# Tuning a minibinder against a Burkholderiaceae HEPN protein

The target is a HEPN domain-containing protein from Burkholderiaceae, possibly one domain of a longer chain. The site of interest lies along helices in the second half of its sequence.

Target sequence: MSITINDLVTLAGQLANGATEQEWRSAASRAYYADFHKALEVADGCLPVYNVVMGEHERLTERLKKQGNKGKSLAYVLIDHKKVRTRADYKLTKAFTQADATDLIALCPAFFQQADDFYNFVTAQSGTGP

Starting minibinder, 77 residues: MRSLSKEEILEVLRRNPKLARVVEENPILNNIFQYVLRSNPEDASIIRRAIRLARRYGSEDAQVLIRFFERLLREVQ

The two are predicted to dock like this:
Amino acid sequence: MSITINDLVTLAGQLANGATEQEWRSAASRAYYADFHKALEVADGCLPVYNVVMGEHERLTERLKKQGNKGKSLAYVLIDHKKVRTRADYKLTKAFTQADATDLIALCPAFFQQADDFYNFVTAQSGTGP
Amino acid sequence: MRSLSKEEILEVLRRNPKLARVVEENPILNNIFQYVLRSNPEDASIIRRAIRLARRYGSEDAQVLIRFFERLLREVQ
Repeated sequence: MSITINDLVTLAGQLANGATEQEWRSAASRAYYADFHKALEVADGCLPVYNVVMGEHERLTERLKKQGNKGKSLAYVLIDHKKVRTRADYKLTKAFTQADATDLIALCPAFFQQADDFYNFVTAQSGTGP
Repeated sequence: MRSLSKEEILEVLRRNPKLARVVEENPILNNIFQYVLRSNPEDASIIRRAIRLARRYGSEDAQVLIRFFERLLREVQ
């Protein structure tokens, strides 16, 4: 069995509609992982292999930062979204609202488009001459 | 009273160098700005979410973007 990036977004939406903070925190975590896996998919599709020893999230963002302004932009947005997930998963005594979850989910389509724009930009450059 | 189209918002950026600098040089604020454009800049709920997101960023640059969104919100209500 396998799941897709869209399955993560769908589950995030279902959890965000719940009545409890635990569900809202879980929704934010699923939404961030949808963003993470989308960014990883486009990076793997158009960038050289990057085998530096580090955590998976840091490896991805460092890999993207090396790819000019569009890569840096994608990385910084992913890092910003990760901050919401970090609060959801690790900061149990900090406030976390339903809007925190639904706002993050609402940003997924724009982030996915930004990731696709990055992919198209990189692949268009590889089609140009020296 | 008409709300601003995507093309009219892009023209506002051309005419407003301070706003253009903010959205073009700050990836987080750019992402919020693009969220509005790609979703629906004529939808009050989308503009209100964008204001909330920009306030979380909390910088003077974010205030420039918030003021623009507040103008945009007044045009669609």

All structures and binding outcomes here are computed predictions, not measurements. Each step mutates the baseline, meaning the best design so far. Residues belong to the binder unless marked as the target's.

## Step 1: L53Q

Is L53Q predicted to bind worse than the starting design? Yes, it is worse. It makes a hydrophobic position in helix 4 polar, but neither design docks convincingly, so contacts cannot explain the loss.

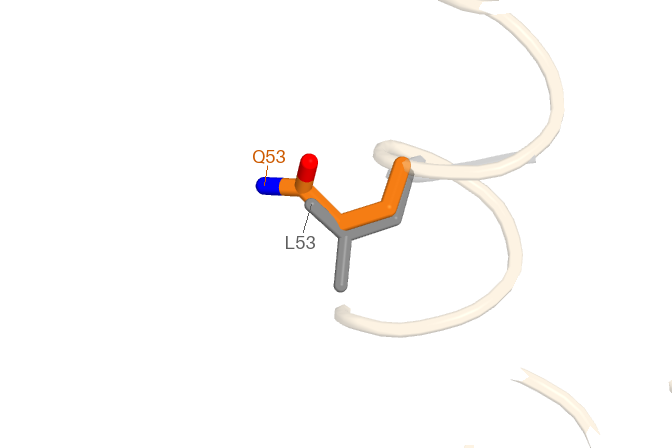
L53Q with the old binder overlaid on the new pose, old side chain gray and new orange; target residues, blue in other close-ups, are out of range. The close-ups each come from a single predicted structure, whose polar contacts are dashed; the text goes by what most predictions agree on, which may be fewer bonds.

## Step 2: N31F

Would ordering N31F give me a better binder? No, a worse one is predicted. A large aromatic ring replaces a small amide in helix 3, and the binder's placement stays uncertain.

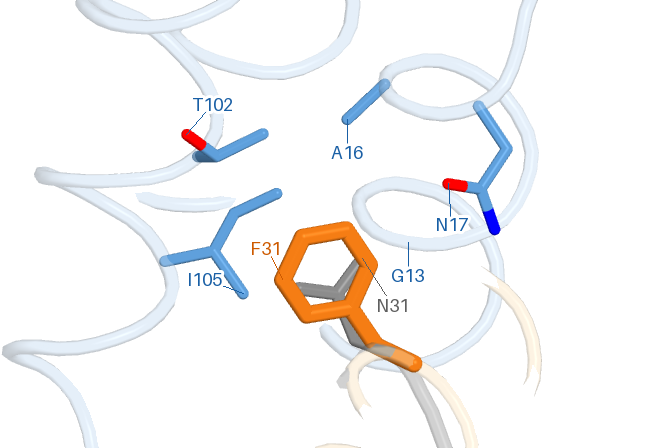
N31F with the old binder overlaid on the new pose, near target A16, N17 and I105.

## Step 3: L53H

Does L53H leave predicted affinity intact? No, it drops. Histidine is more polar and differently shaped than leucine, though there is no reliable pose to show whether either matters.

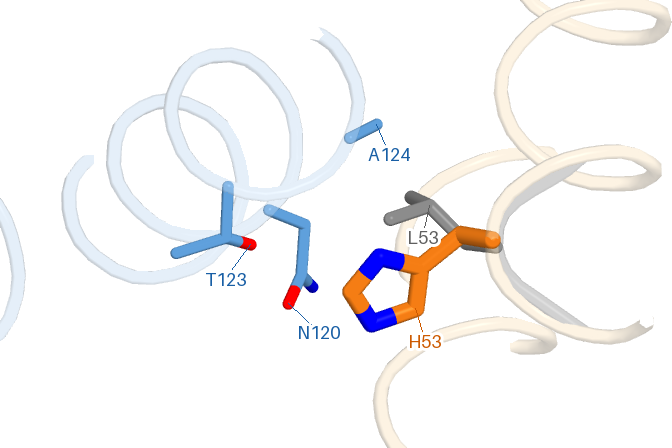
L53H with the old binder overlaid on the new pose, near target N120, T123 and A124.

## Step 4: R49D

Might R49D make this a weaker binder? Yes, weaker in the prediction. The mutation turns a positive charge in helix 4 negative, with the docking unresolved before and after.

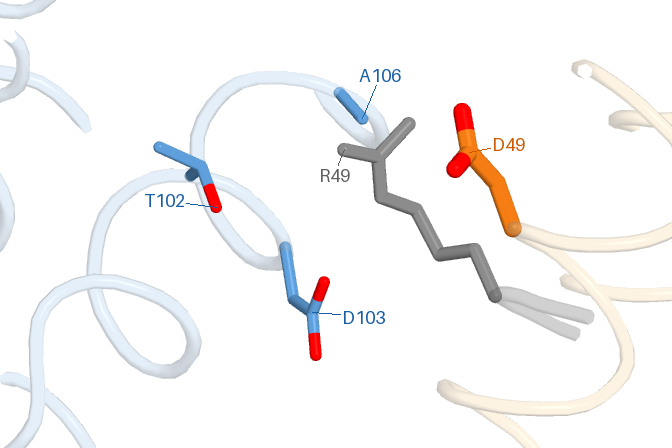
R49D beside target T102, D103 and A106.

## Step 5: L53Y

Is L53Y expected to bind worse than the baseline? Yes, it is worse. Bulky tyrosine brings no trustworthy contacts to interpret, and the starting design remains the baseline.

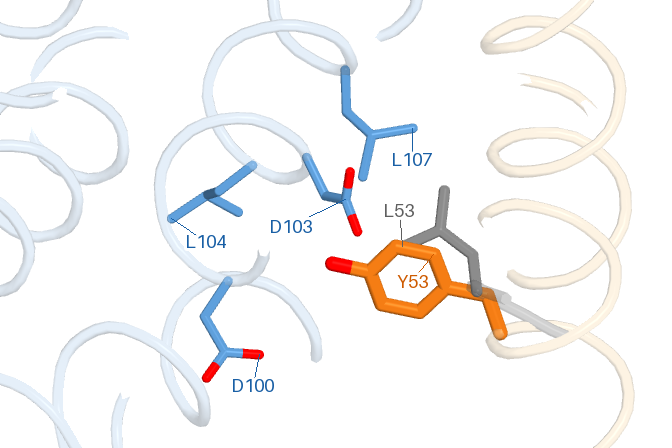
L53Y among target D100, D103, L104 and L107.

## Step 6: N31L

Would N31L give me a better binder than I have now? Yes, a far better one by prediction, and it becomes the baseline. The binder now adopts a well-defined pose, with L31 nestled against target V77, L107, A110 and F111.

Burying asparagine in this hydrophobic patch would leave its amide short of hydrogen-bond partners, a cost leucine avoids. Since phenylalanine fares worse than asparagine, size and shape probably matter too.

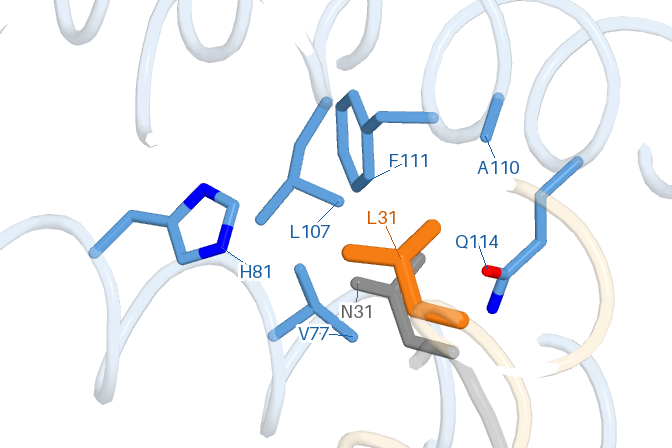
N31L amid target V77, L107, A110 and F111.

## Step 7: Y57R

Does Y57R leave affinity where it is? No, predicted affinity increases, and the mutation is carried forward. In helix 4, tyrosine's hydrogen bond to target D80 becomes a salt bridge. A positive side chain likely suits that carboxylate better than a neutral hydroxyl does.

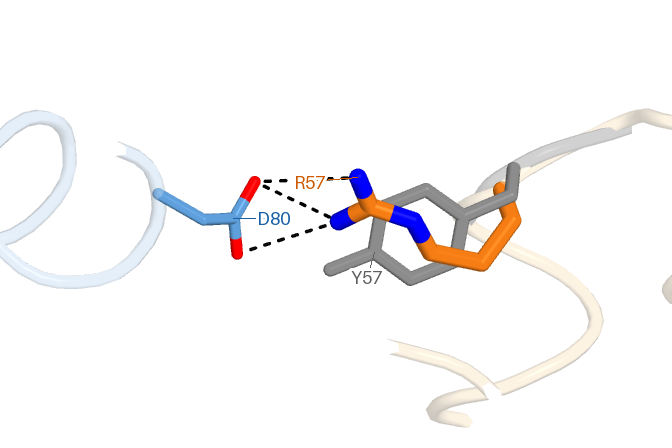
Y57R opposite target D80.

## Step 8: L37M

Could L37M weaken the binder? Yes, predicted binding is far weaker. L37, in helix 3, has no consistent contact with the target, yet with methionine the pose becomes unreliable. The contacts do not explain this.

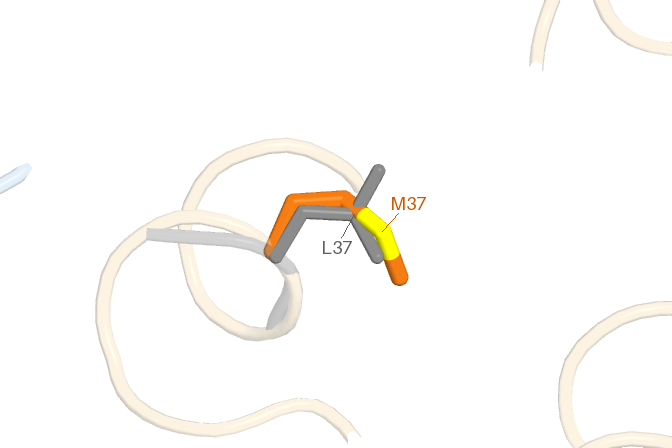
L37M overlaid on the earlier design's pose, with no target residue near enough to draw.

## Step 9: P27M

Is P27M a worse binder in the model? Yes, far worse. P27 in helix 3 rests against target S73 and Y76, and methionine keeps those neighbors while reaching target K72. The extra reach may not make up for losing proline's compact shape and backbone rigidity.

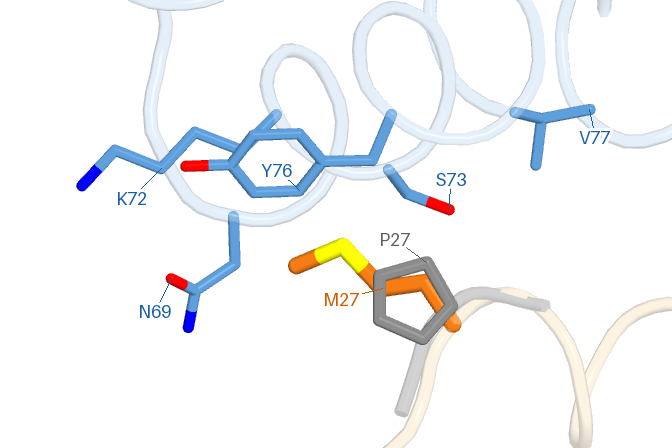
P27M alongside target K72, S73 and Y76.

## Step 10: K18E/L37M/R56K

Would ordering K18E/L37M/R56K get me a better binder? Yes, the prediction improves, and all three mutations join the baseline. Positions 18 (helix 2) and 37 make no lasting target contact before or after. In helix 4, R56 forms salt bridges with target D100 and D103, whereas K56 keeps only the link to D100.

These contacts do not account for the gain, and no single mutation can take credit. L37M is very costly alone, so its effect appears to depend on context.

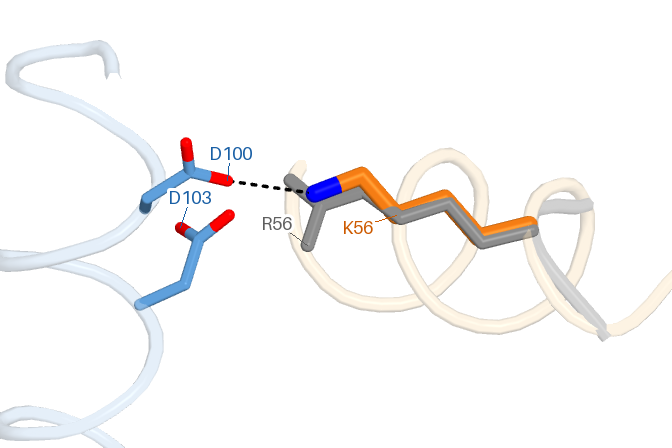
R56K near target D100 and D103.

## Step 11: L31A

Does L31A preserve predicted affinity? No, it drops. Alanine still touches target V77 but loses leucine's contacts with target L107, A110 and F111, probably leaving the hydrophobic patch underfilled.

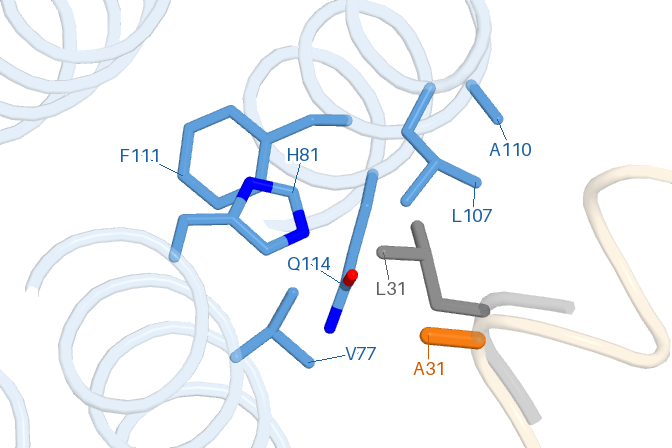
L31A facing target V77, L107, A110 and F111.

## Step 12: Y35F

Might Y35F make binding weaker? Yes, it is computed to be weaker. Both rings extend from helix 3 to lie against target A106 and L107. Tyrosine's hydroxyl seems to contribute something, but the contacts do not reveal what.

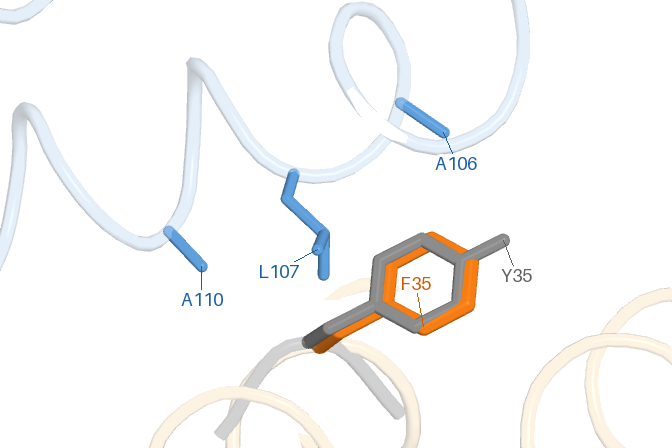
Y35F next to target A106, L107 and A110.

## Step 13: L31M

Is L31M worse at binding than the baseline? No, it is predicted to be about equivalent, and leucine stays. Methionine retains target V77, A110 and F111 while trading target L107 for Q114. It is nonpolar and close to leucine in size, which plausibly explains the tolerance.

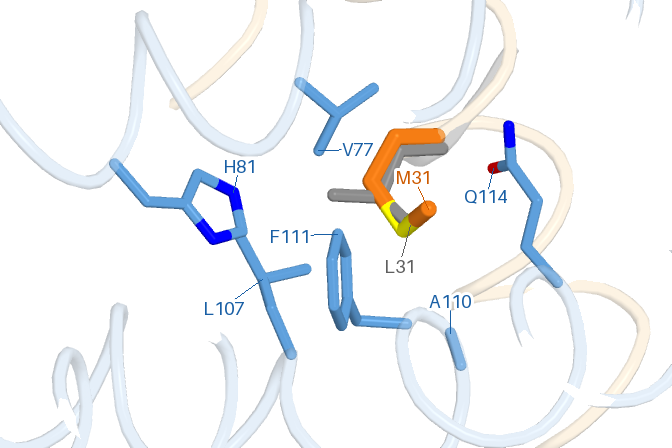
L31M surrounded by target V77, L107, A110, F111 and Q114.

## Step 14: R57L

Would R57L be a better binder to order? No, it is predicted to be worse. The salt bridge to target D80 disappears, and leucine finds no stable contact in its place. Together with Y57R, this points to the value of positive charge here.

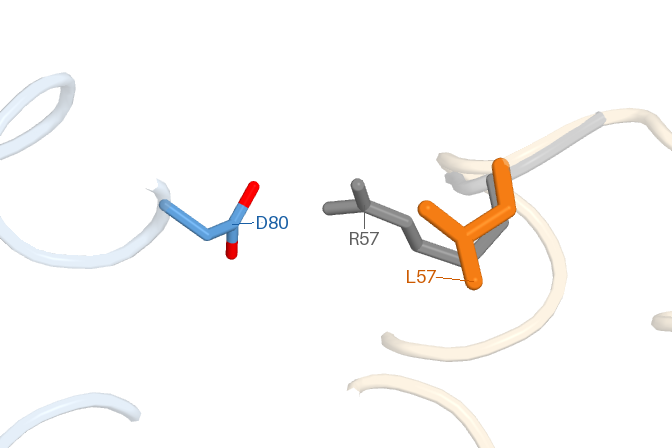
R57L with target D80.

## Step 15: V12I/S45A/L53K

Does V12I/S45A/L53K leave affinity intact? No, predicted affinity falls sharply, and the binder no longer docks reliably. In the baseline, V12 (helix 1) and S45 (helix 4) lack persistent target contacts, while L53 sits against target D103 and L107. Putting a charge at that packing position is a plausible cause, but the mutations are not tested separately.

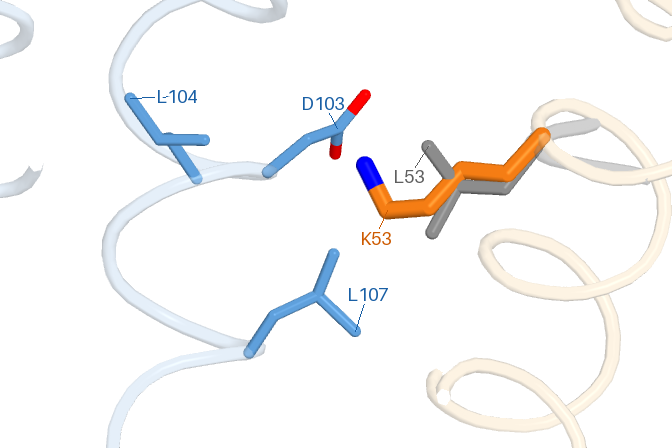
L53K overlaid on the earlier design's pose, near target D103, L104 and L107.

## Step 16: I28R

Does I28R make this a weaker binder? Yes, far weaker in the model. I28 in helix 3 fits against target V77 and D80. Arginine keeps touching target D80 and adds a salt bridge to it, but loses V77. A long, charged side chain may fit poorly here, especially with R57 already using the same aspartate.

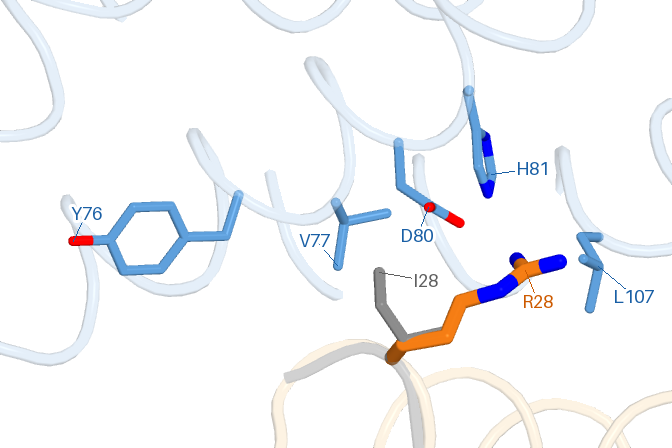
I28R among target Y76, V77, D80 and H81.

## Step 17: R49N

Is R49N predicted to bind worse? Yes, far worse. R49 lies along target D103 and A106 and forms a salt bridge with D103. Short, neutral asparagine holds none of these contacts. The earlier loss with aspartate also fits a need for length and positive charge.

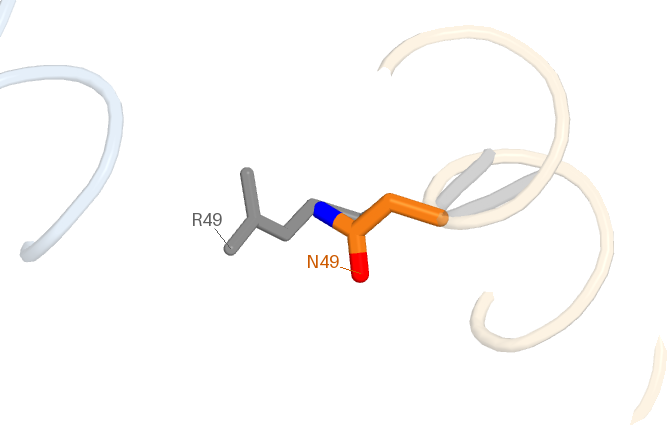
R49N with the old binder overlaid on the new pose and no target residue within drawing range.

## Step 18: I28V

Would ordering I28V improve on the baseline? No, expect a roughly equivalent binder, so isoleucine stays. Valine remains against target D80 but no longer reaches target V77. Losing that contact is apparently tolerable, which suggests that I28R suffers mainly from its bulk or charge.

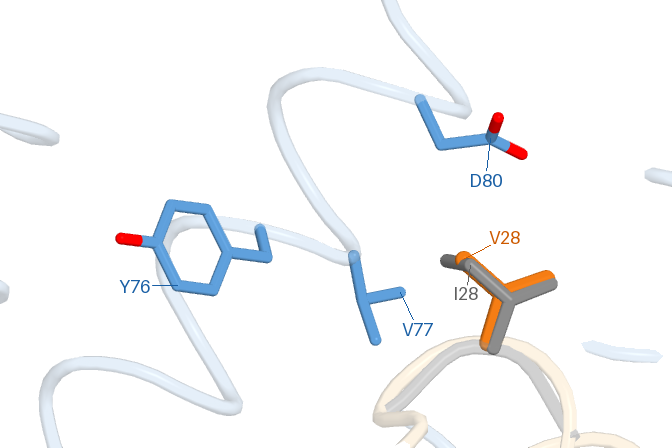
I28V beside target Y76, V77 and D80.

## Step 19: R52K

Does R52K keep predicted affinity intact? No, it drops steeply. R52 in helix 4 forms a salt bridge with target D103, whereas lysine only grazes target A99. The charge is unchanged, so arginine's longer reach and broad guanidinium group are probably what count.

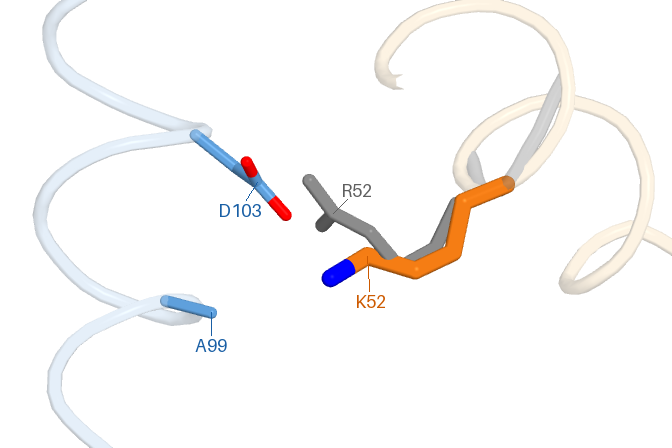
R52K near target A99 and D103.

## The overall best design

The best design comes from step 10 and carries K18E/N31L/L37M/R56K/Y57R. It is predicted to bind far better than the start, with a confidently modelled interface.

Final sequence: MRSLSKEEILEVLRRNPELARVVEENPILNLIFQYVMRSNPEDASIIRRAIRLARKRGSEDAQVLIRFFERLLREVQ

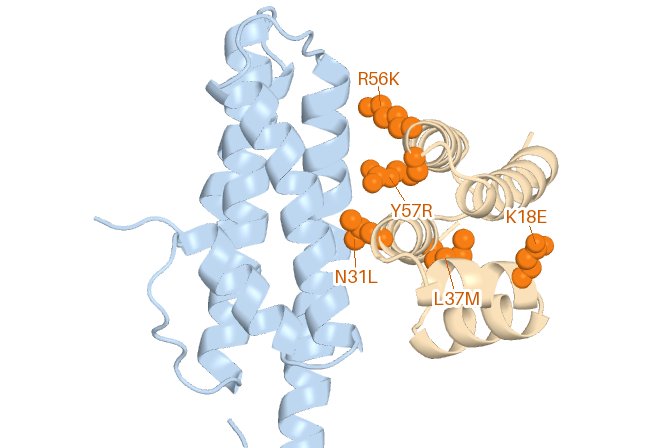
The final complex, with the target pale blue, the binder pale orange and side chains that differ from the start as orange spheres.

## What this target wants from a binder

The predictions favor a hydrophobic center flanked by positive charges. Position 31 needs a medium-sized nonpolar side chain, leucine or methionine, for the patch around target V77, L107, A110 and F111. Elsewhere on helix 3, they favor proline at 27, isoleucine or valine at 28, and tyrosine at 35. L53 extends the packing from helix 4.

Around that center, basic side chains meet the target's aspartates: R57 pairs with target D80, R49 and R52 with target D103, and K56 with target D100. R38 touches target Q113 and pairs with target D117, though no step tests it.

The predictions argue against small, polar or aromatic residues at 31, arginine at 28, methionine at 27, phenylalanine at 35, and polar or aromatic replacements for L53. They also favor keeping arginine at 49, 52 and 57, and at 52 even lysine is a poor substitute.